Target, a response regulatory domain-containing protein: MLISNMIRRIHVLEDDSDIRDVIEYLLKDEGYELQLSSSFSELKSKLKDSLPDLFLVDVMLPDGNGIEICTDLKNDMFTKHIPVIVMSANPRSKELSTQASADDYISKPFDVDDVVKRIDQLLDKKGTKANPGSTANEIA

Starting minibinder: GRYRREVRKLRAELASLEPLPDEEQFRAFQAVLARWRAEVASTPDPGGRRIAHLVSLHAKLIFRHFLKEAGKRARARAGLPPQ

Here is the predicted structure of the unmutated complex.
């Protein structure tokens, strides 16, 4: 009953299909499970069924602002503990995302290694990834 | 994996363009995109073709950012009085 194999789920909120395709491939290749939404209303609908372990949220959305969504998630008793990373091409969004209590920020166009690193750090990916560095030192 | 290795190579190539004038960068971006479109079309292995497609999408995202920034620079120049 206690699941020792903790596959982490990431919910990606991004309306650009090219960005969604790239992020989906990247993160699935890293062993994450993904849910994808192209709008805030789609995100809300999917949250009724299950909660992710991390939100990756774009600022520019057809029916909302990702910074305001981050604020909403951080004020909701069921989601406030879930890390939120804000993505944006606008550098002014970084300060605003911090004010909204986002856990991290990614500038677009993103570095794929940086995306993986930031998500790994917030999730402390137990059971799905070896501890980087320490095991490598023991293997000659 | 292979996707991340190919994107690292792509980003290094595109970073080498940064010192160039916008017009030269634009032409170089178009050449990079054309090369990846040809790579997708010429790759027989479905896995390799998927990787090439994803790299081409990533290049398009970087190119879109360049176009936005170049457009800002062009509008700034256009705001100067004519000679």
């Amino acid at each position: 009953m206690l699941i020792s194999n903790m596959i982490r789920r990431i919910h990606v909120l991004e309306d650009d299909s090219d960005i969604r395709d790239v992020i989906e491939y990247l993160l699935k290749d890293e062993g994450y499970e993904l849910q994808l939404s192209s709008s805030f209303s789609e995100l809300k609908s999917k949250l009724k069924d299950s909660l992710p372990d991390l939100f990756l949220v774009d600022v520019m959305l057809p029916d909302g602002n990702g910074i305001e969504i981050c604020t909403d998630l951080k004020n909701d008793m069921f989601t406030k503990h879930i890390p939120v990373i804000v993505m944006s091409a606008n550098p002014r969004s970084k300060e605003l995302s911090t004010q909204a209590s986002a856990d991290d920020y990614i500038s677009k166009p993103f570095d794929v290694d940086d995306v993986v690193k930031r998500i790994d750090q917030l999730l402390d990916k137990k059971g799905t990834k070896a501890n980087p560095g320490s095991t490598a030192n023991e293997i000659a | 994996g292979r996707y991340r290795r190919e994107v690292r190579k792509l980003r290094a190539e595109l970073a080498s363009l940064e010192p160039l004038p916008d017009e030269e960068q634009f032409r170089a971006f178009q050449a990079v995109l054309a090369r990846w479109r040809a790579e997708v079309a010429s790759t027989p292995d479905p896995g390799g073709r998927r990787i090439a497609h994803l790299v081409s999408l990533h290049a398009k995202l970087i190119f879109r950012h360049f176009l936005k920034e170049a457009g800002k620079r062009a509008r700034a120049r256009a705001g100067l009085p004519p000679q």

The target's site is a hydrophobic patch (I19, V22, Y25, L26, P109, F110, V112, V116) accompanied by acidic residues (D16, D18, D21, D29, E30, D111, D113). The binder meets it with helices 1 and 3. All structures and outcomes here are computed predictions, untested by experiment. Each design mutates the best design so far and is compared with it; residues belong to the binder unless marked as the target's.

Q: What does Y3L+L57G, one mutation in each contacting helix, do?

A: It ranks far lower and is dropped. Y3 lay against target V22, Y25 and L26, and L57 against target D18 and V22; now no reliable pose emerges. Glycine removes a side chain and may also destabilize helix 3.

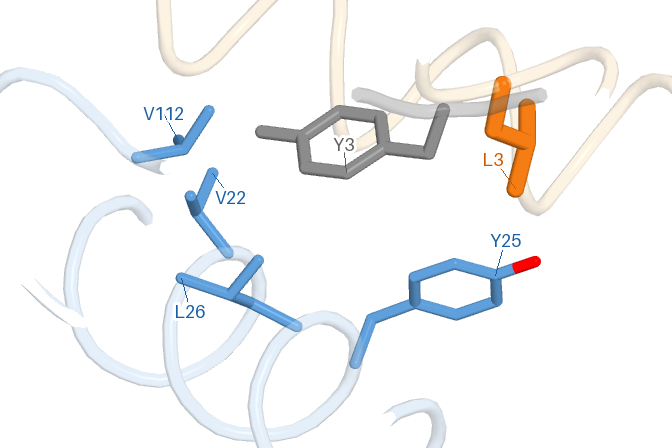
Y3L overlaid on the earlier pose, with the old side chain gray, the new orange, and target V22, Y25 and L26 blue. Throughout, dashed lines are the polar contacts of just the one model drawn; the text counts only contacts that most of the models share.

Q: How does R4E+R8H, in helix 1, fare?

A: It ranks far lower, with no dependable placement. Both arginines formed salt bridges to target D113, and R4 another to target E30. Those acids would probably repel a glutamate.

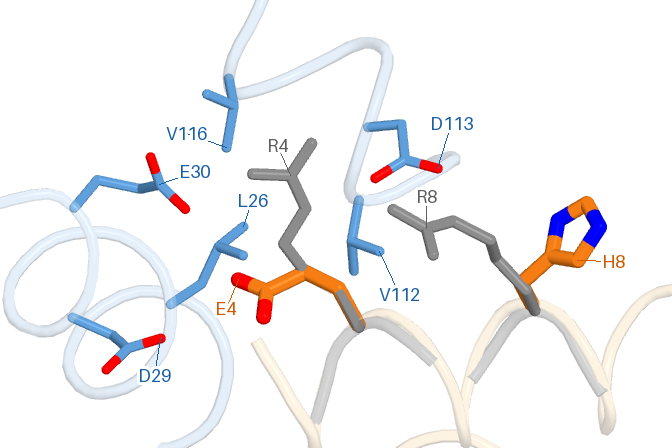
R4E+R8H overlaid on the earlier pose, near target E30 and D113.

Q: What about two phenylalanines, Y3F+A59F?

A: The rank is about unchanged, so the starting design stays. F3 keeps tyrosine's contacts with target V22, Y25 and L26, suggesting the hydroxyl is dispensable. Position 59 makes no consistent contact either way.

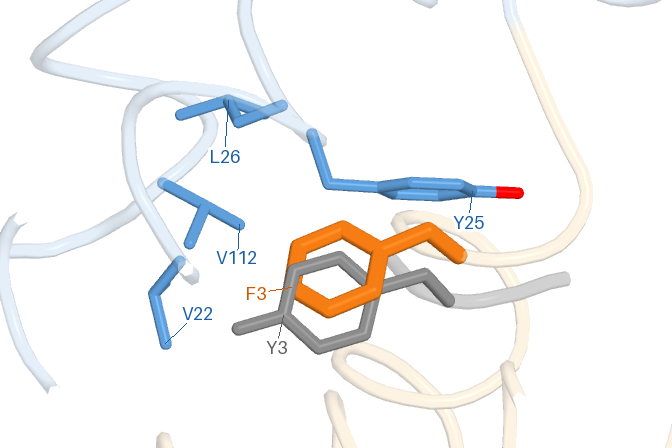
Y3F beside target V22, Y25 and L26.

Q: What comes of enlarging two side chains with V7I+H58Y?

A: This design ranks higher and becomes the best so far. I7 still rests on target V112. Y58 keeps histidine's packing and backbone hydrogen bond with target F110, and also reaches target V112. Fuller coverage of that valine may explain the gain, though neither mutation is tested alone.

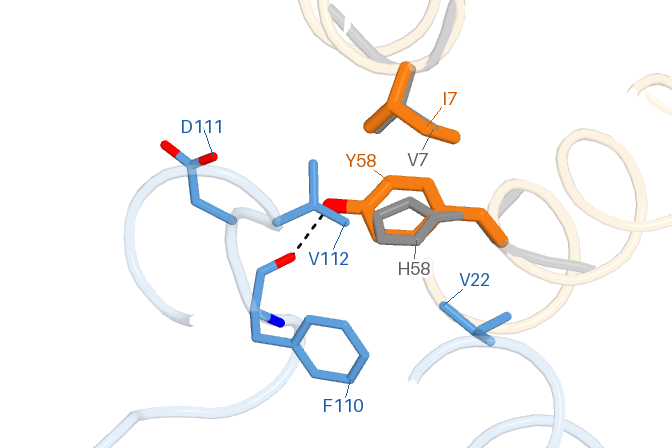
V7I+H58Y near target F110 and V112.

Q: How does Y58Q+K60Q, in helix 3, compare?

A: It ranks lower, and the pose shifts. Q58 gives up target F110 and V112 and only grazes target V22. Position 60 trades its salt bridge to target D18 for hydrogen bonds to target D111 and V112, apparently too little to replace a ring and a charge.

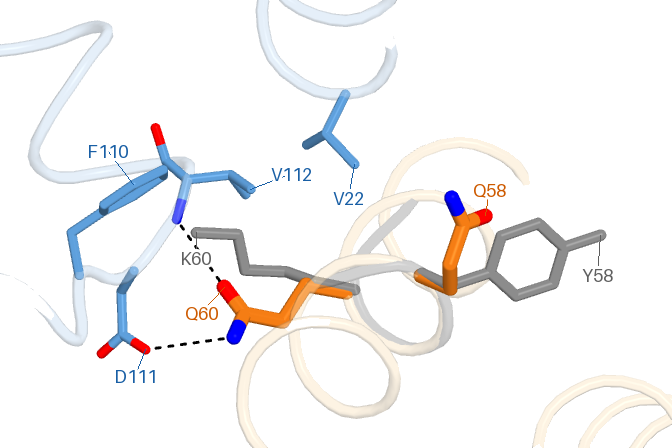
Y58Q+K60Q near target F110, D111 and V112, with the old binder overlaid on the new pose.

Q: And L54W+K60N, in the same helix?

A: It ranks far lower. W54 touches target D21 and Y25 as leucine did, while N60 loses the salt bridge to target D18. The lost charge, tryptophan's bulk or both could be responsible.

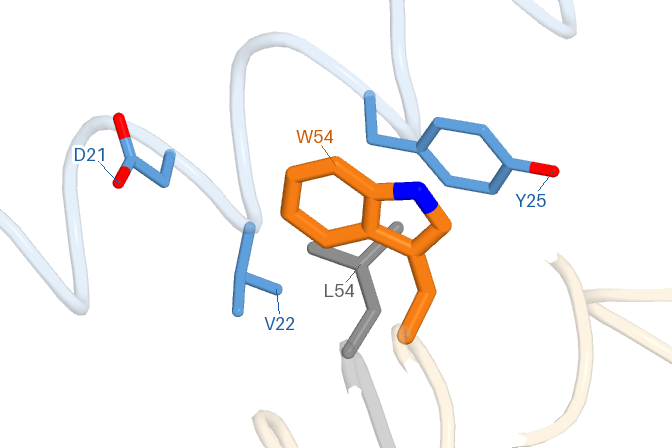
L54W beside target D21, V22 and Y25.

Q: Where does Y3F+R8H land?

A: About level, so it is not kept. F3 adds target L26 to its neighbors, and H8 replaces the salt bridge to target D113 with a hydrogen bond and packing. Position 8 seems not to require a full charge.

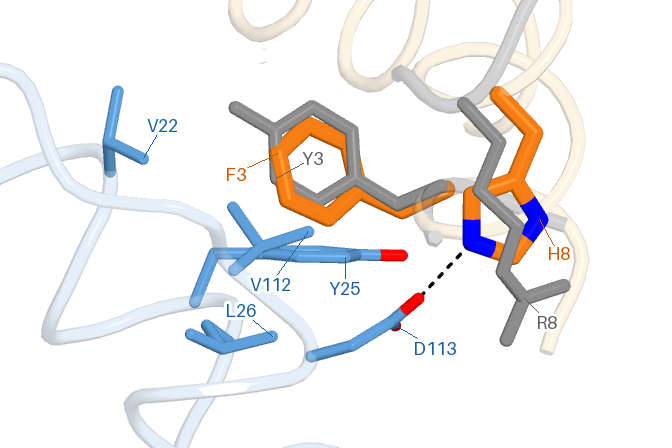
Y3F+R8H near target Y25, L26 and D113.

Q: What is the effect of R4K+I7V, both in helix 1?

A: The design ranks lower. K4 retains the salt bridges to target E30 and D113, but its packing moves from target D113 and V116 to target V112. V7 still touches that valine. Arginine's broader head group or isoleucine's extra carbon may fit better.

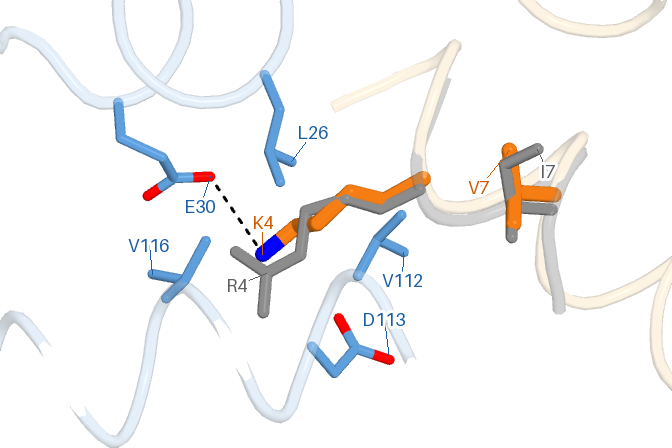
R4K+I7V near target E30, V112, D113 and V116.

Q: What happens with K60R+R64A, in helix 3?

A: It ranks lower. R60 preserves the salt bridge to target D18, but A64 cannot replace the one to target D16, which seems the likelier cost.

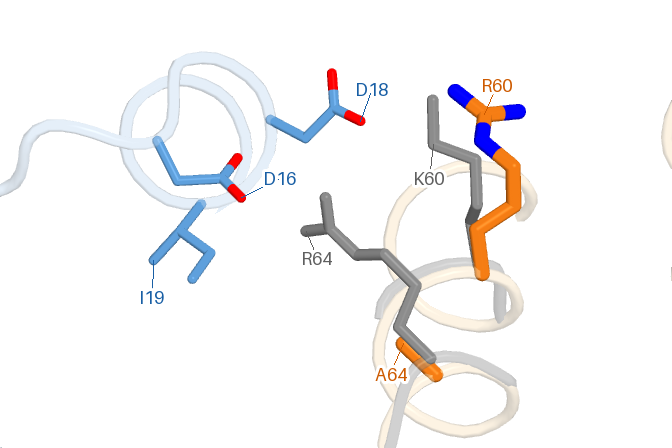
K60R+R64A beside target D16 and D18.

Q: How does R11W+Y58K turn out?

A: It ranks far lower, and the binder cannot be placed with confidence. R11 and Y58 both hydrogen-bonded to the backbone of target F110. Lysine probably suits the nonpolar surface beneath Y58 poorly, and tryptophan's size may add to the problem.

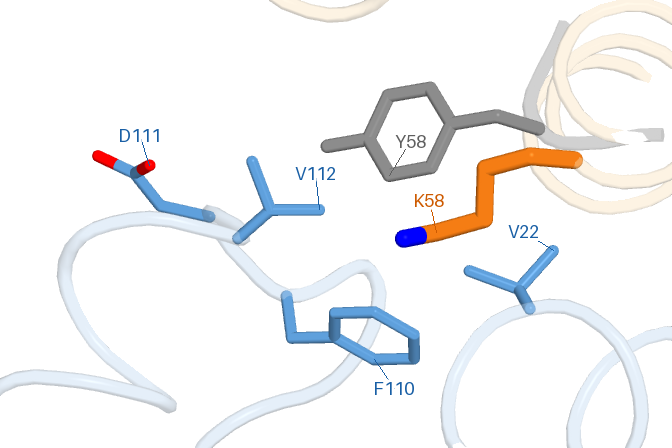
Y58K overlaid on the earlier pose, near target F110 and V112.

Q: What if I51R+H65D adds two charges to helix 3?

A: The result ranks far lower. I51 only brushed target Y25, and R51 finds no lasting partner; D65 stays against target P109. These contacts explain little, although aspartate may be unwelcome near such an acidic site.

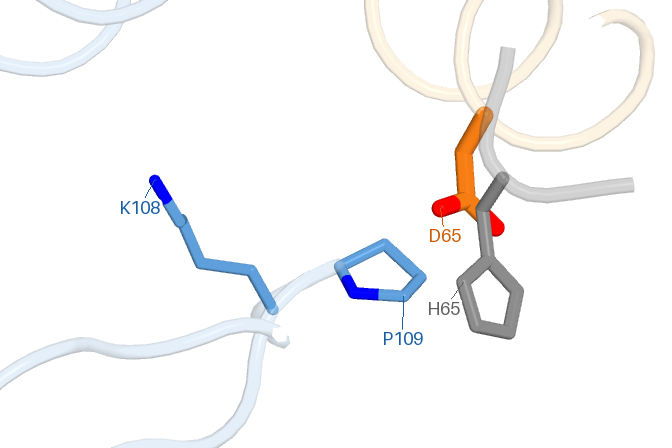
H65D beside target K108 and P109.

Q: What about G1Y+L61R, at the N-terminus and in helix 3?

A: It ranks far lower, without a trustworthy pose. G1 hardly met target D29, whereas L61 sat on target I19. Pushing a charge into that hydrophobic contact is a plausible cause.

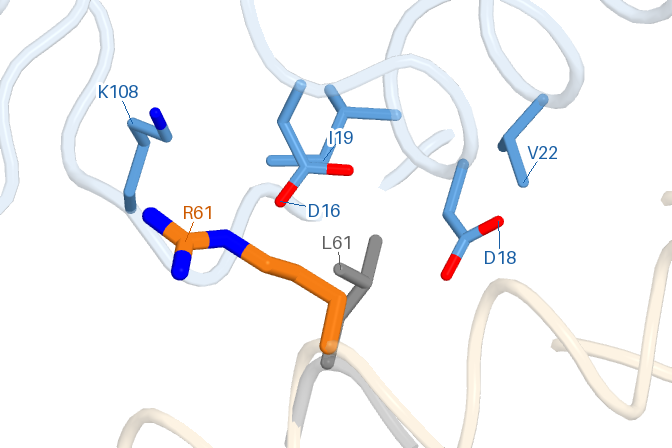
L61R near target D18, I19 and V22.

Q: How does R50Q+L61M, both in helix 3, fare?

A: It ranks higher and is carried forward. Q50 settles against target Y25, which arginine only skimmed. M61 keeps target I19 and extends to target P109 and F110, plausibly because methionine is longer and more flexible than leucine while still nonpolar. Either mutation could contribute.

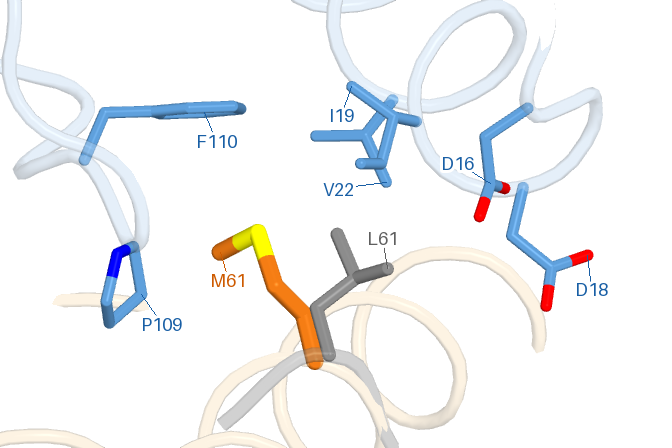
L61M among target I19, P109 and F110.

Q: What does R4K+Y58F do?

A: It ranks far lower and adopts a different pose. K4 pairs with target D16 and D18 instead of target E30 and D113. F58 lies on target V22, without the hydrogen bond to target F110. Since K4 kept the original salt bridges earlier, losing tyrosine's hydroxyl may be what tips the binder out of position.

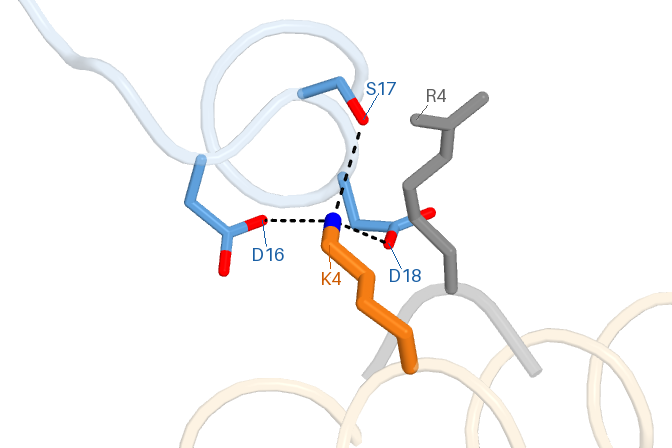
R4K near target D16 and D18, with the old binder overlaid on the new pose.

Q: Where does Y3L+R11N, in helix 1, land?

A: It ranks higher, becoming the best design so far. Position 3 moves from target V22 and Y25 to target Y25 and L26, while L54 picks up target V22. N11 gives up a salt bridge to target D111. Better nonpolar packing may outweigh that loss, and the result points to L57G as the trouble in Y3L+L57G.

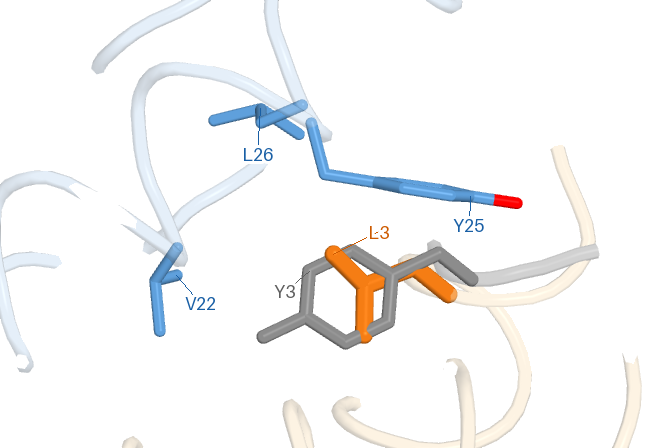
Y3L beside target V22, Y25 and L26.

Q: What comes of two methionines, R4M+R64M?

A: The design ranks far lower and is dropped. M4 still touches target L26 but forms no salt bridges with target E30 and D113, and M64 loses target D16. Long side chains apparently cannot stand in for the lost charges.

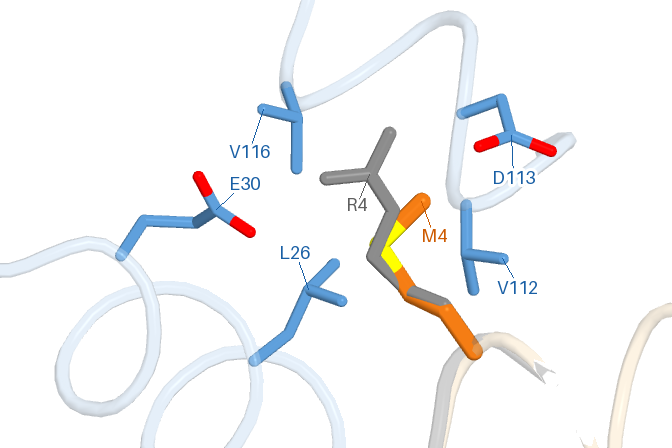
R4M near target L26, E30 and D113.

The best design overall carries Y3L+V7I+R11N+R50Q+H58Y+L61M. It ranks far higher than the start, with a confidently predicted interface.

Its sequence: GRLRREIRKLNAELASLEPLPDEEQFRAFQAVLARWRAEVASTPDPGGRQIAHLVSLYAKMIFRHFLKEAGKRARARAGLPPQ

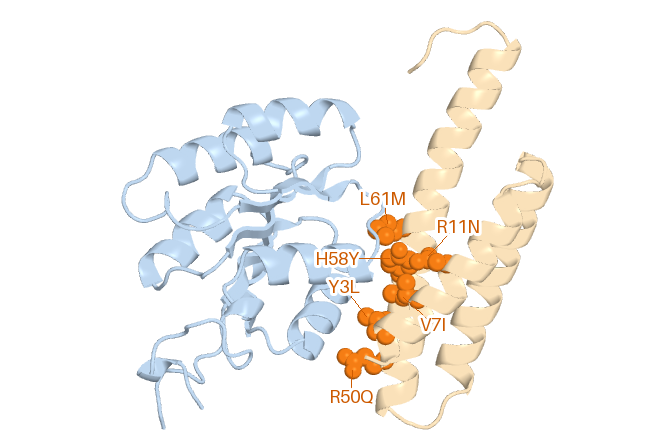
The final complex, with the target pale blue, the binder pale orange and the mutated side chains as orange spheres.

Against this target, the predictions favor a nonpolar center flanked by positive charges. In the center, they favor tyrosine at 58, combining ring packing with a hydrogen bond to the backbone of target F110. Around it, I7 covers target V112, flexible M61 spans target I19, P109 and F110, and L3, Q50 and L54 gather at target Y25. On the flanks, they favor arginine at 4 for target E30 and D113, and basic residues at 60 and 64 for target D18 and D16. Charge appears less important at 8 and 11.

Because the mutations come in pairs, individual blame is an inference. Still, the predictions argue against glycine at 57, tryptophan at 54, charges at 58 or 61, acids at 4 or 65, removing the hydroxyl of Y58, and neutralizing positions 4, 60 or 64.